The target is ADP-ribosylation/crystallin J1 from Clostridia, possibly a single domain of it. Its site combines helices, strands and loops, presenting aromatic and aliphatic surfaces alongside charged side chains.

Target sequence: MILYRPVGSKELELIKKSNYRRFPPRLAEQPIFYPVLNEQYATEIASSWNVKYNEDHRGYVTKFEVDDQYCGQFEVHQVGGPHHKELWVPAEKLDEFNEHIIGEIHIISEFSDR

The binder is a nanobody, starting from: EVQLVESGGGLVQPGGSLTLSCAASGFTFRLFVMAWYRQAPGKKRELVAGVTSGGSTRYMDSVKGRFTISRDNAKNSVYLQMNSLRAEDTAVYYCAARFFLDLDSLYWGQGTLVTVSS

Here is the predicted structure of the unmutated complex.
């Protein structure tokens, strides 16, 4: 299953430190990890929300593949318009989720307001 | 200013019922995913139930069939109907709000205590 995740610079650095293999653990205040189902949704977040509100005004889109059978346990939630589809992965399952990523996490786009 | 105000907590016997309410203000309610979380002593805060503006819901396994989340977009309110309560449901229950474009942050209420005891 091909998934996307918009990330900021801090999360991107941790992905790089994992040799592009793992998303970092959630903070205590972040009980859910949200991969998204389409590039358009991830791009909207990275290019508008993350650029506007992140400390360094940067956003990135990541693309990765997860084993289809494993990913089937997570329901798809539409949280806005038709393309605003995401998975809700409990933070305590993120270590397991990372083990089912096939290959590397790719950075496919980057954005800034400068 | 974002505000989430929970109410409806209290002491209840096993098998009893409670309805929790959360009144929201300071944001465009329909653009937010709403949820109830709970935290028991010595445990991590965990998702109990969530609801999208379109009405899609998710429940933790231990509450399925017993708890129902709902929202009223006209009243900017979210509710948790808790039936067949058990001792293990004892926790502080928190209302939470997530803007649909913000994948990293939640707004939290102050919490309301639910105690299930004989």

All structures here are computed, as is every judgment of whether a mutation strengthens, weakens or preserves binding. Numbering is sequential along each chain. Each mutant is made from, and compared with, the best design so far, called the template.

## Mutant 1

What does R98G do in CDR3?

Prediction: The mutant is predicted to bind far more weakly. Arg98 lies against target Tyr34 and forms a salt bridge with target Glu86. Glycine can do neither, which probably explains why the binder cannot be placed reliably.

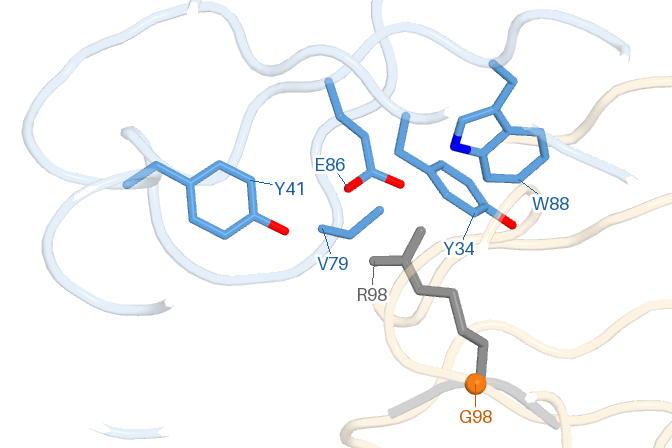
R98G overlaid on the template's pose, with the old side chain gray, the new residue orange, and target Tyr34, Glu86 and their neighbours blue. Only one of the repeated predictions is pictured each time, with dashes for its possible hydrogen bonds; some don't hold up in repeat predictions, and the text doesn't count them.

## Mutant 2

How does T57Q in CDR2 fare with D102G in CDR3?

Prediction: The modelled interaction gets weaker. Position 57 only grazes the target either way, while Gly102 gives up most of aspartate's contact with target Trp49. Binder Leu103 and Asp104 lose backbone hydrogen bonds to target Arg26 and Gln30, suggesting that glycine loosens the loop.

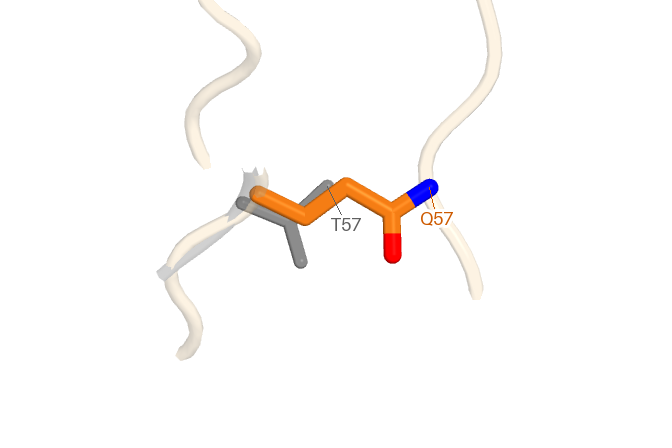
T57Q, with no target residue near enough to draw.

## Mutant 3

What follows from F99L and D104G, both in CDR3?

Prediction: They are expected to reduce affinity greatly, and no dependable pose emerges. In the template, Phe99 rests on target Trp49, and Asp104 forms salt bridges with target Arg5 and Arg26. Losing either the ring or the charge could be responsible.

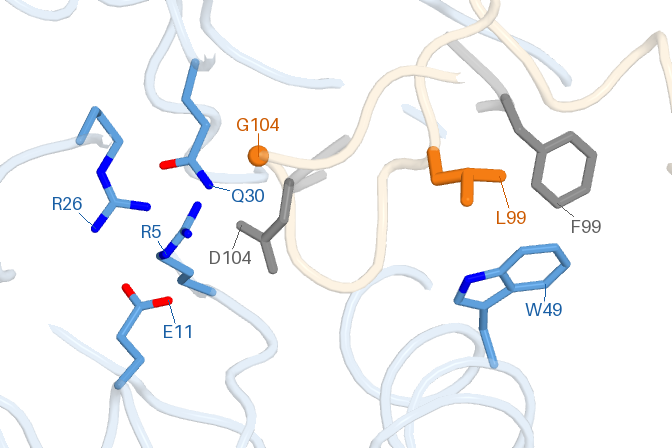
D104G and F99L with target Arg5, Glu11, Arg26, Gln30 and Trp49.

## Mutant 4

What if CDR3 carries F99Y and D102N?

Prediction: The pair is predicted to be neutral, so the template stays. Both positions still touch target Trp49. Tyrosine keeps the ring and asparagine roughly keeps aspartate's shape, so charge at 102 appears dispensable.

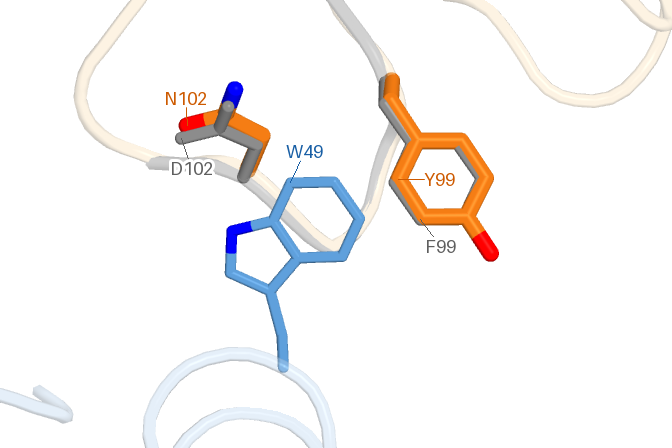
F99Y and D102N beside target Trp49.

## Mutant 5

How do S53E in CDR2 and L101I in CDR3 affect binding?

Prediction: This is a poorer predicted binder. Position 53 has no consistent contact before or after. Ile101 keeps target Ile45 and Trp49 but loses Tyr41 and Glu44, perhaps because branching nearer the backbone fits this helical surface less well. A new hydrogen bond from binder Arg98 to target Tyr34 does not compensate.

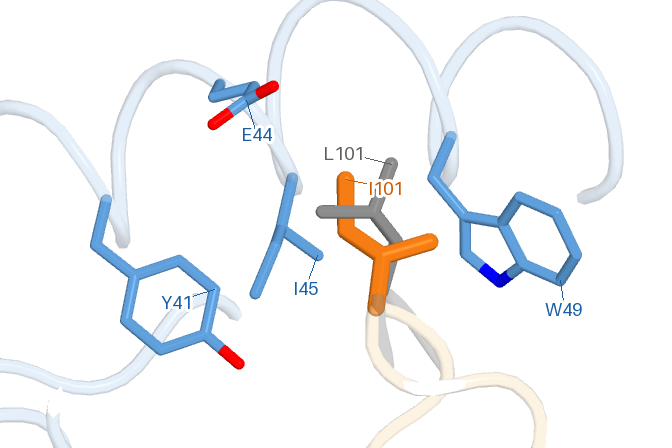
L101I with target Tyr41, Glu44, Ile45 and Trp49.

## Mutant 6

What happens with S53I in CDR2 and F100S in CDR3?

Prediction: The modelled interaction gets much weaker, and its geometry becomes uncertain. Ser53 has no regular partner in the template, whereas Phe100 sits against target Val79 and His84. Shrinking that ring to serine is a plausible cause, though the mutations are not separated.

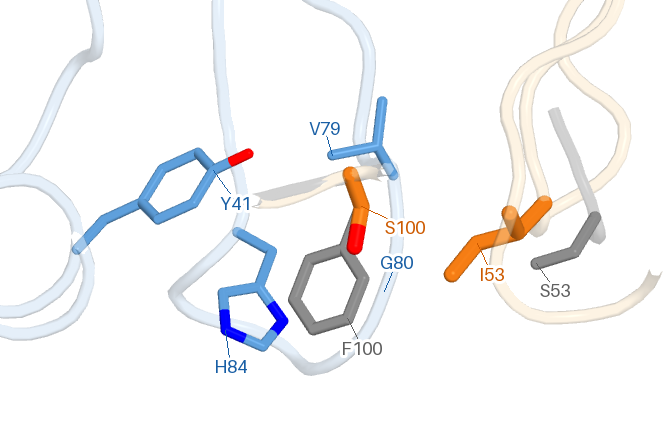
F100S and S53I with target Tyr41, Val79, Gly80 and His84.

## Mutant 7

What comes of pairing T52A in CDR2 with F99Y in CDR3?

Prediction: The mutant is predicted to bind more tightly and becomes the template. Ala52 keeps target Trp88 but releases Val79, while Tyr99 stays on target Trp49. Binder Ser53 and Gly54 gain hydrogen bonds to the target backbone at Gly80 and Gln78, and binder Phe100 now leans on target Tyr41. A smaller residue 52 may let CDR2 settle differently, but neither mutation is tested alone.

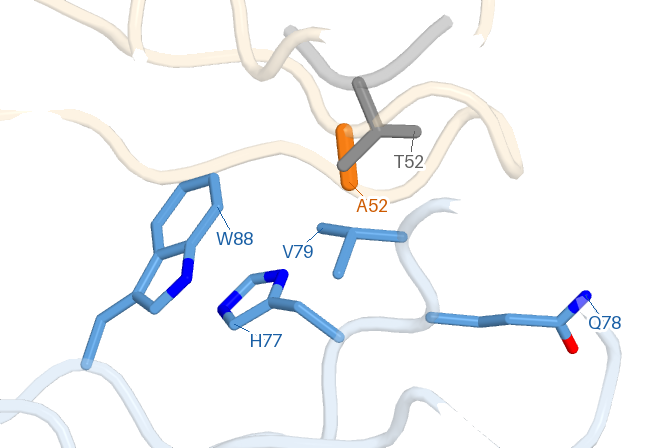
T52A with target His77, Gln78, Val79 and Trp88.

## Mutant 8

How does this template respond to S56I in CDR2 and Y99L in CDR3?

Prediction: The pair is predicted to be strongly deleterious. Ile56 touches target Gln78 but cannot make serine's hydrogen bond to target His77. CDR2 also loses its bonds to the target backbone at Gln78 and Gly80, despite gains that include a salt bridge from binder Arg58 to target Glu75. Leu99 still meets target Trp49, though perhaps less favorably than a ring does.

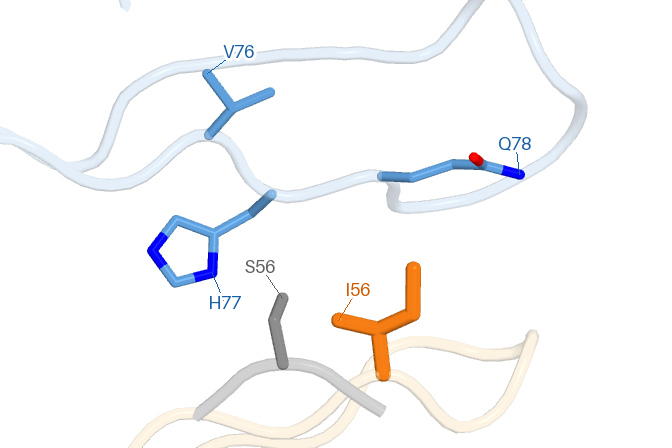
S56I with target Val76, His77 and Gln78.

## Mutant 9

What do A52T in CDR2 and F100P in CDR3 do together?

Prediction: Predicted binding is about unchanged, and the template stays. Thr52 still touches target Trp88, but CDR2 loses hydrogen bonds to target His77, Gln78 and Gly80. Pro100 covers less surface, keeping target Val79 and the backbone bond to target Tyr41, which binder Leu101 now also contacts. The contacts do not explain why the losses cost so little.

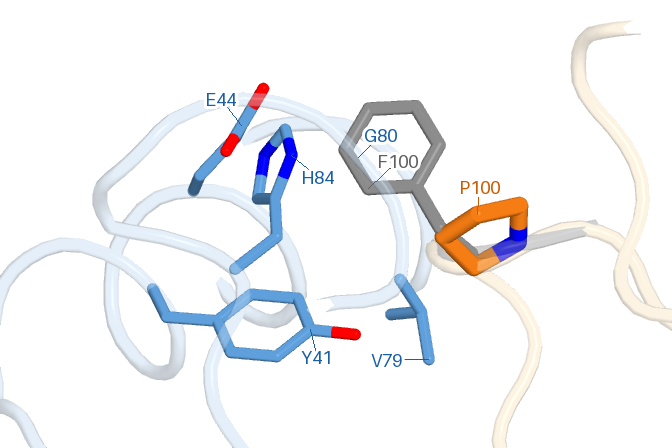
F100P with target Tyr41, Glu44, Val79, Gly80 and His84.

## Mutant 10

What is the effect of R98K and D102I in CDR3?

Prediction: This is a far poorer predicted binder, with no reliable placement. Lysine keeps the charge but may not reproduce arginine's bonding to both Tyr34 and Glu86 of the target. Alternatively, branched Ile102 may fit badly beside target Trp49.

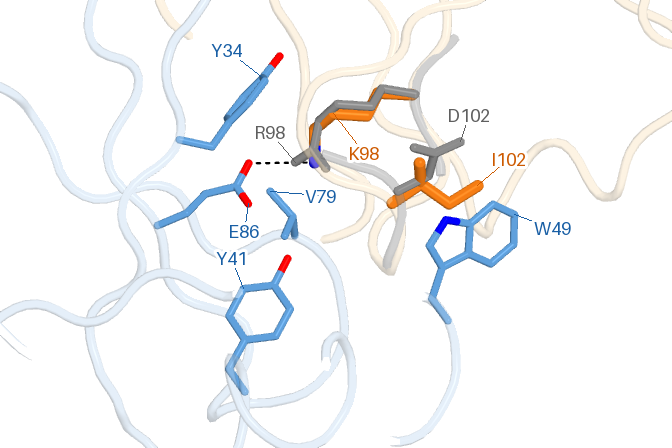
R98K and D102I with target residues including Tyr34, Trp49 and Glu86.

## Mutant 11

How do the neighbouring CDR3 mutations F100Y and L101H fare?

Prediction: They are expected to reduce affinity. Tyr100 preserves phenylalanine's contacts, while His101 keeps target Ile45 and Trp49 but loses Glu44. The more polar histidine may suit this largely hydrophobic patch less well than leucine.

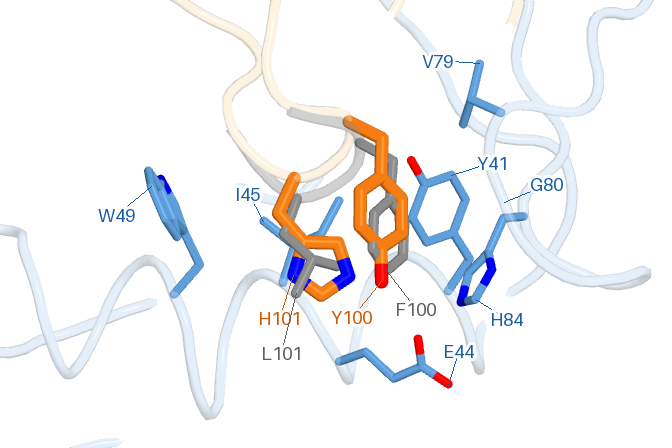
F100Y and L101H with target residues including Tyr41, Glu44, Ile45 and Trp49.

## Mutant 12

What if CDR2 takes A52T and G54V?

Prediction: The modelled interaction gets stronger, making this the template. Thr52 hydrogen-bonds to the backbone of target Gln78 and nestles against Gln78, Val79 and Trp88. Val54 trades glycine's backbone bond for packing against the same Gln78. Fuller coverage of this loop may outweigh the losses, which include binder Ser53's bond to target Gly80. The credit belongs to the pair.

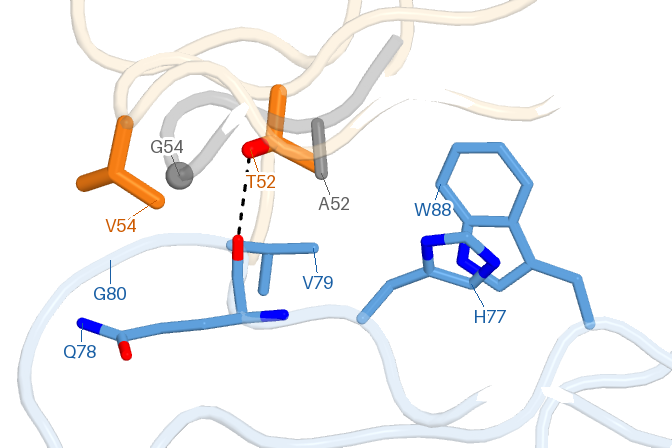
A52T and G54V with target His77, Gln78, Val79, Gly80 and Trp88.

## Mutant 13

What results from T52E in CDR2 and L101Y in CDR3?

Prediction: The mutant is predicted to bind much more weakly. Glu52 hydrogen-bonds to target His77 but loses target Gln78 and Trp88, and binder Ser56 loses its own bond to that histidine. Tyr101 keeps leucine's partners and adds a hydrogen bond to target Glu44. Charge at 52 or bulk at 101 could be the problem.

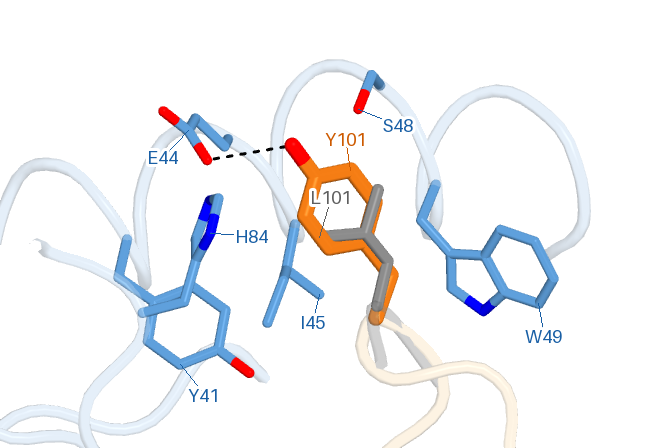
L101Y with target residues including Tyr41, Glu44, Ile45 and Trp49.

## Mutant 14

How does CDR3 respond to F100L and L101M?

Prediction: Affinity is expected to stay about the same, so neither mutation is kept. Leu100 retains target His84 and the backbone bond to target Tyr41, but loses Val79. Met101 retains target Glu44, Ile45 and Trp49, but loses Tyr41. These hydrophobic replacements apparently cover enough of the surface.

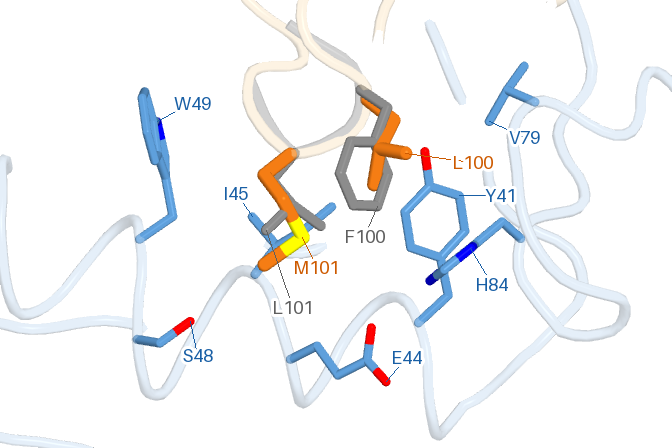
L101M and F100L with target residues including Tyr41, Ile45, Trp49 and His84.

## Mutant 15

What does R58H do in CDR2?

Prediction: It is expected to enhance affinity and joins the template. His58 keeps arginine's contact with target Trp88 and adds target His77, while binder framework Leu47 gains contact with target Ile32. A compact ring probably fits these aromatic neighbours better than a long, charged chain.

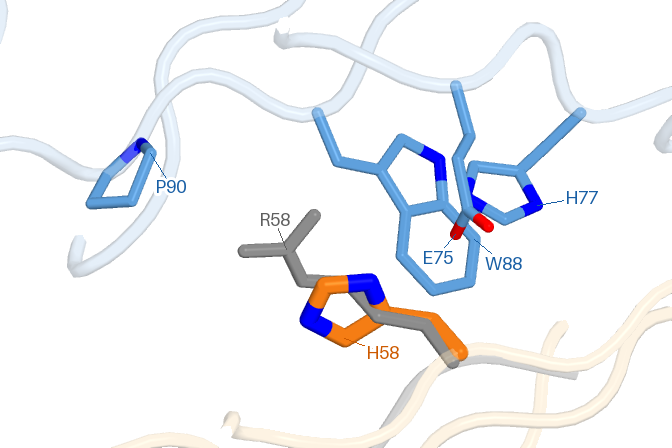
R58H with target Glu75, His77, Trp88 and Pro90.

## Mutant 16

What happens when CDR3 carries R98L and F100H?

Prediction: The pair is predicted to be highly deleterious and yields no trustworthy pose. Leucine cannot replace arginine's salt bridge to target Glu86, and histidine is more polar than the phenylalanine beside target Val79. Either could contribute.

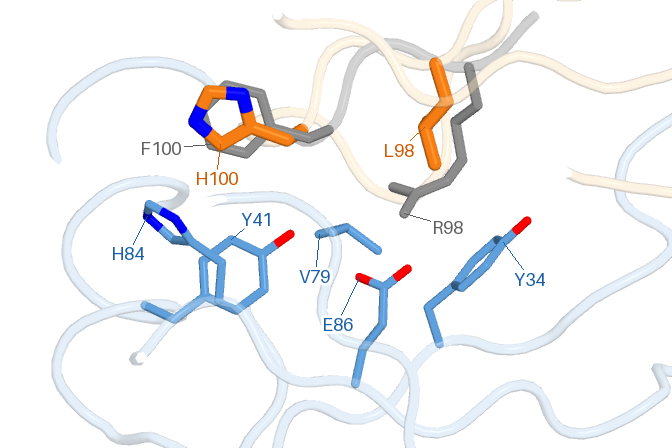
F100H and R98L with target Tyr34, Tyr41, Val79, His84 and Glu86.

## What the predictions favor

The best design is mutant 15, which carries G54V, R58H and F99Y and is a far better predicted binder than the start.

Its sequence: EVQLVESGGGLVQPGGSLTLSCAASGFTFRLFVMAWYRQAPGKKRELVAGVTSVGSTHYMDSVKGRFTISRDNAKNSVYLQMNSLRAEDTAVYYCAARYFLDLDSLYWGQGTLVTVSS

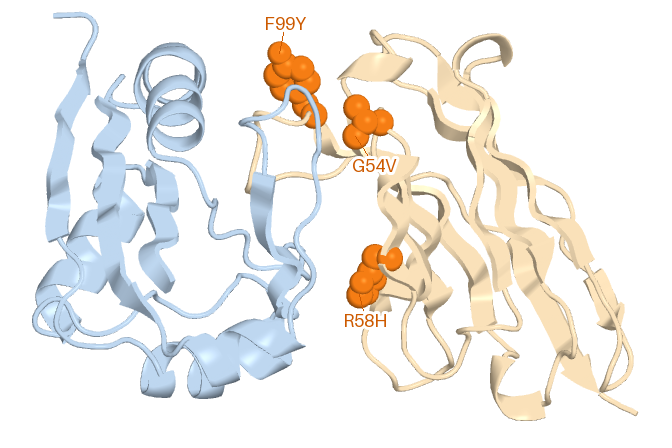
The final complex, with the target pale blue, the binder pale orange and side chains differing from the start as orange spheres.

In CDR3, the predictions favor arginine at 98 for target Tyr34 and Glu86 and, less directly, aspartate at 104 for target Arg5 and Arg26. Between them, they favor an aromatic residue at 99 and aspartate or asparagine at 102 against target Trp49, a nonpolar residue at 100, and leucine or methionine at 101. Binder Leu103 also contacts target Pro6, Tyr34 and Ile45, but is never varied.

In CDR2, they favor compact side chains around target His77 to Val79 and Trp88: Thr52 with Val54, a hydrogen-bonding Ser56, and His58.

The clearest predicted liability is removing Arg98. Others, seen only in paired mutations, are glycine at 102 or 104, leucine at 99, serine or histidine at 100, isoleucine, histidine or tyrosine at 101, glutamate at 52, and isoleucine at 56 or 102.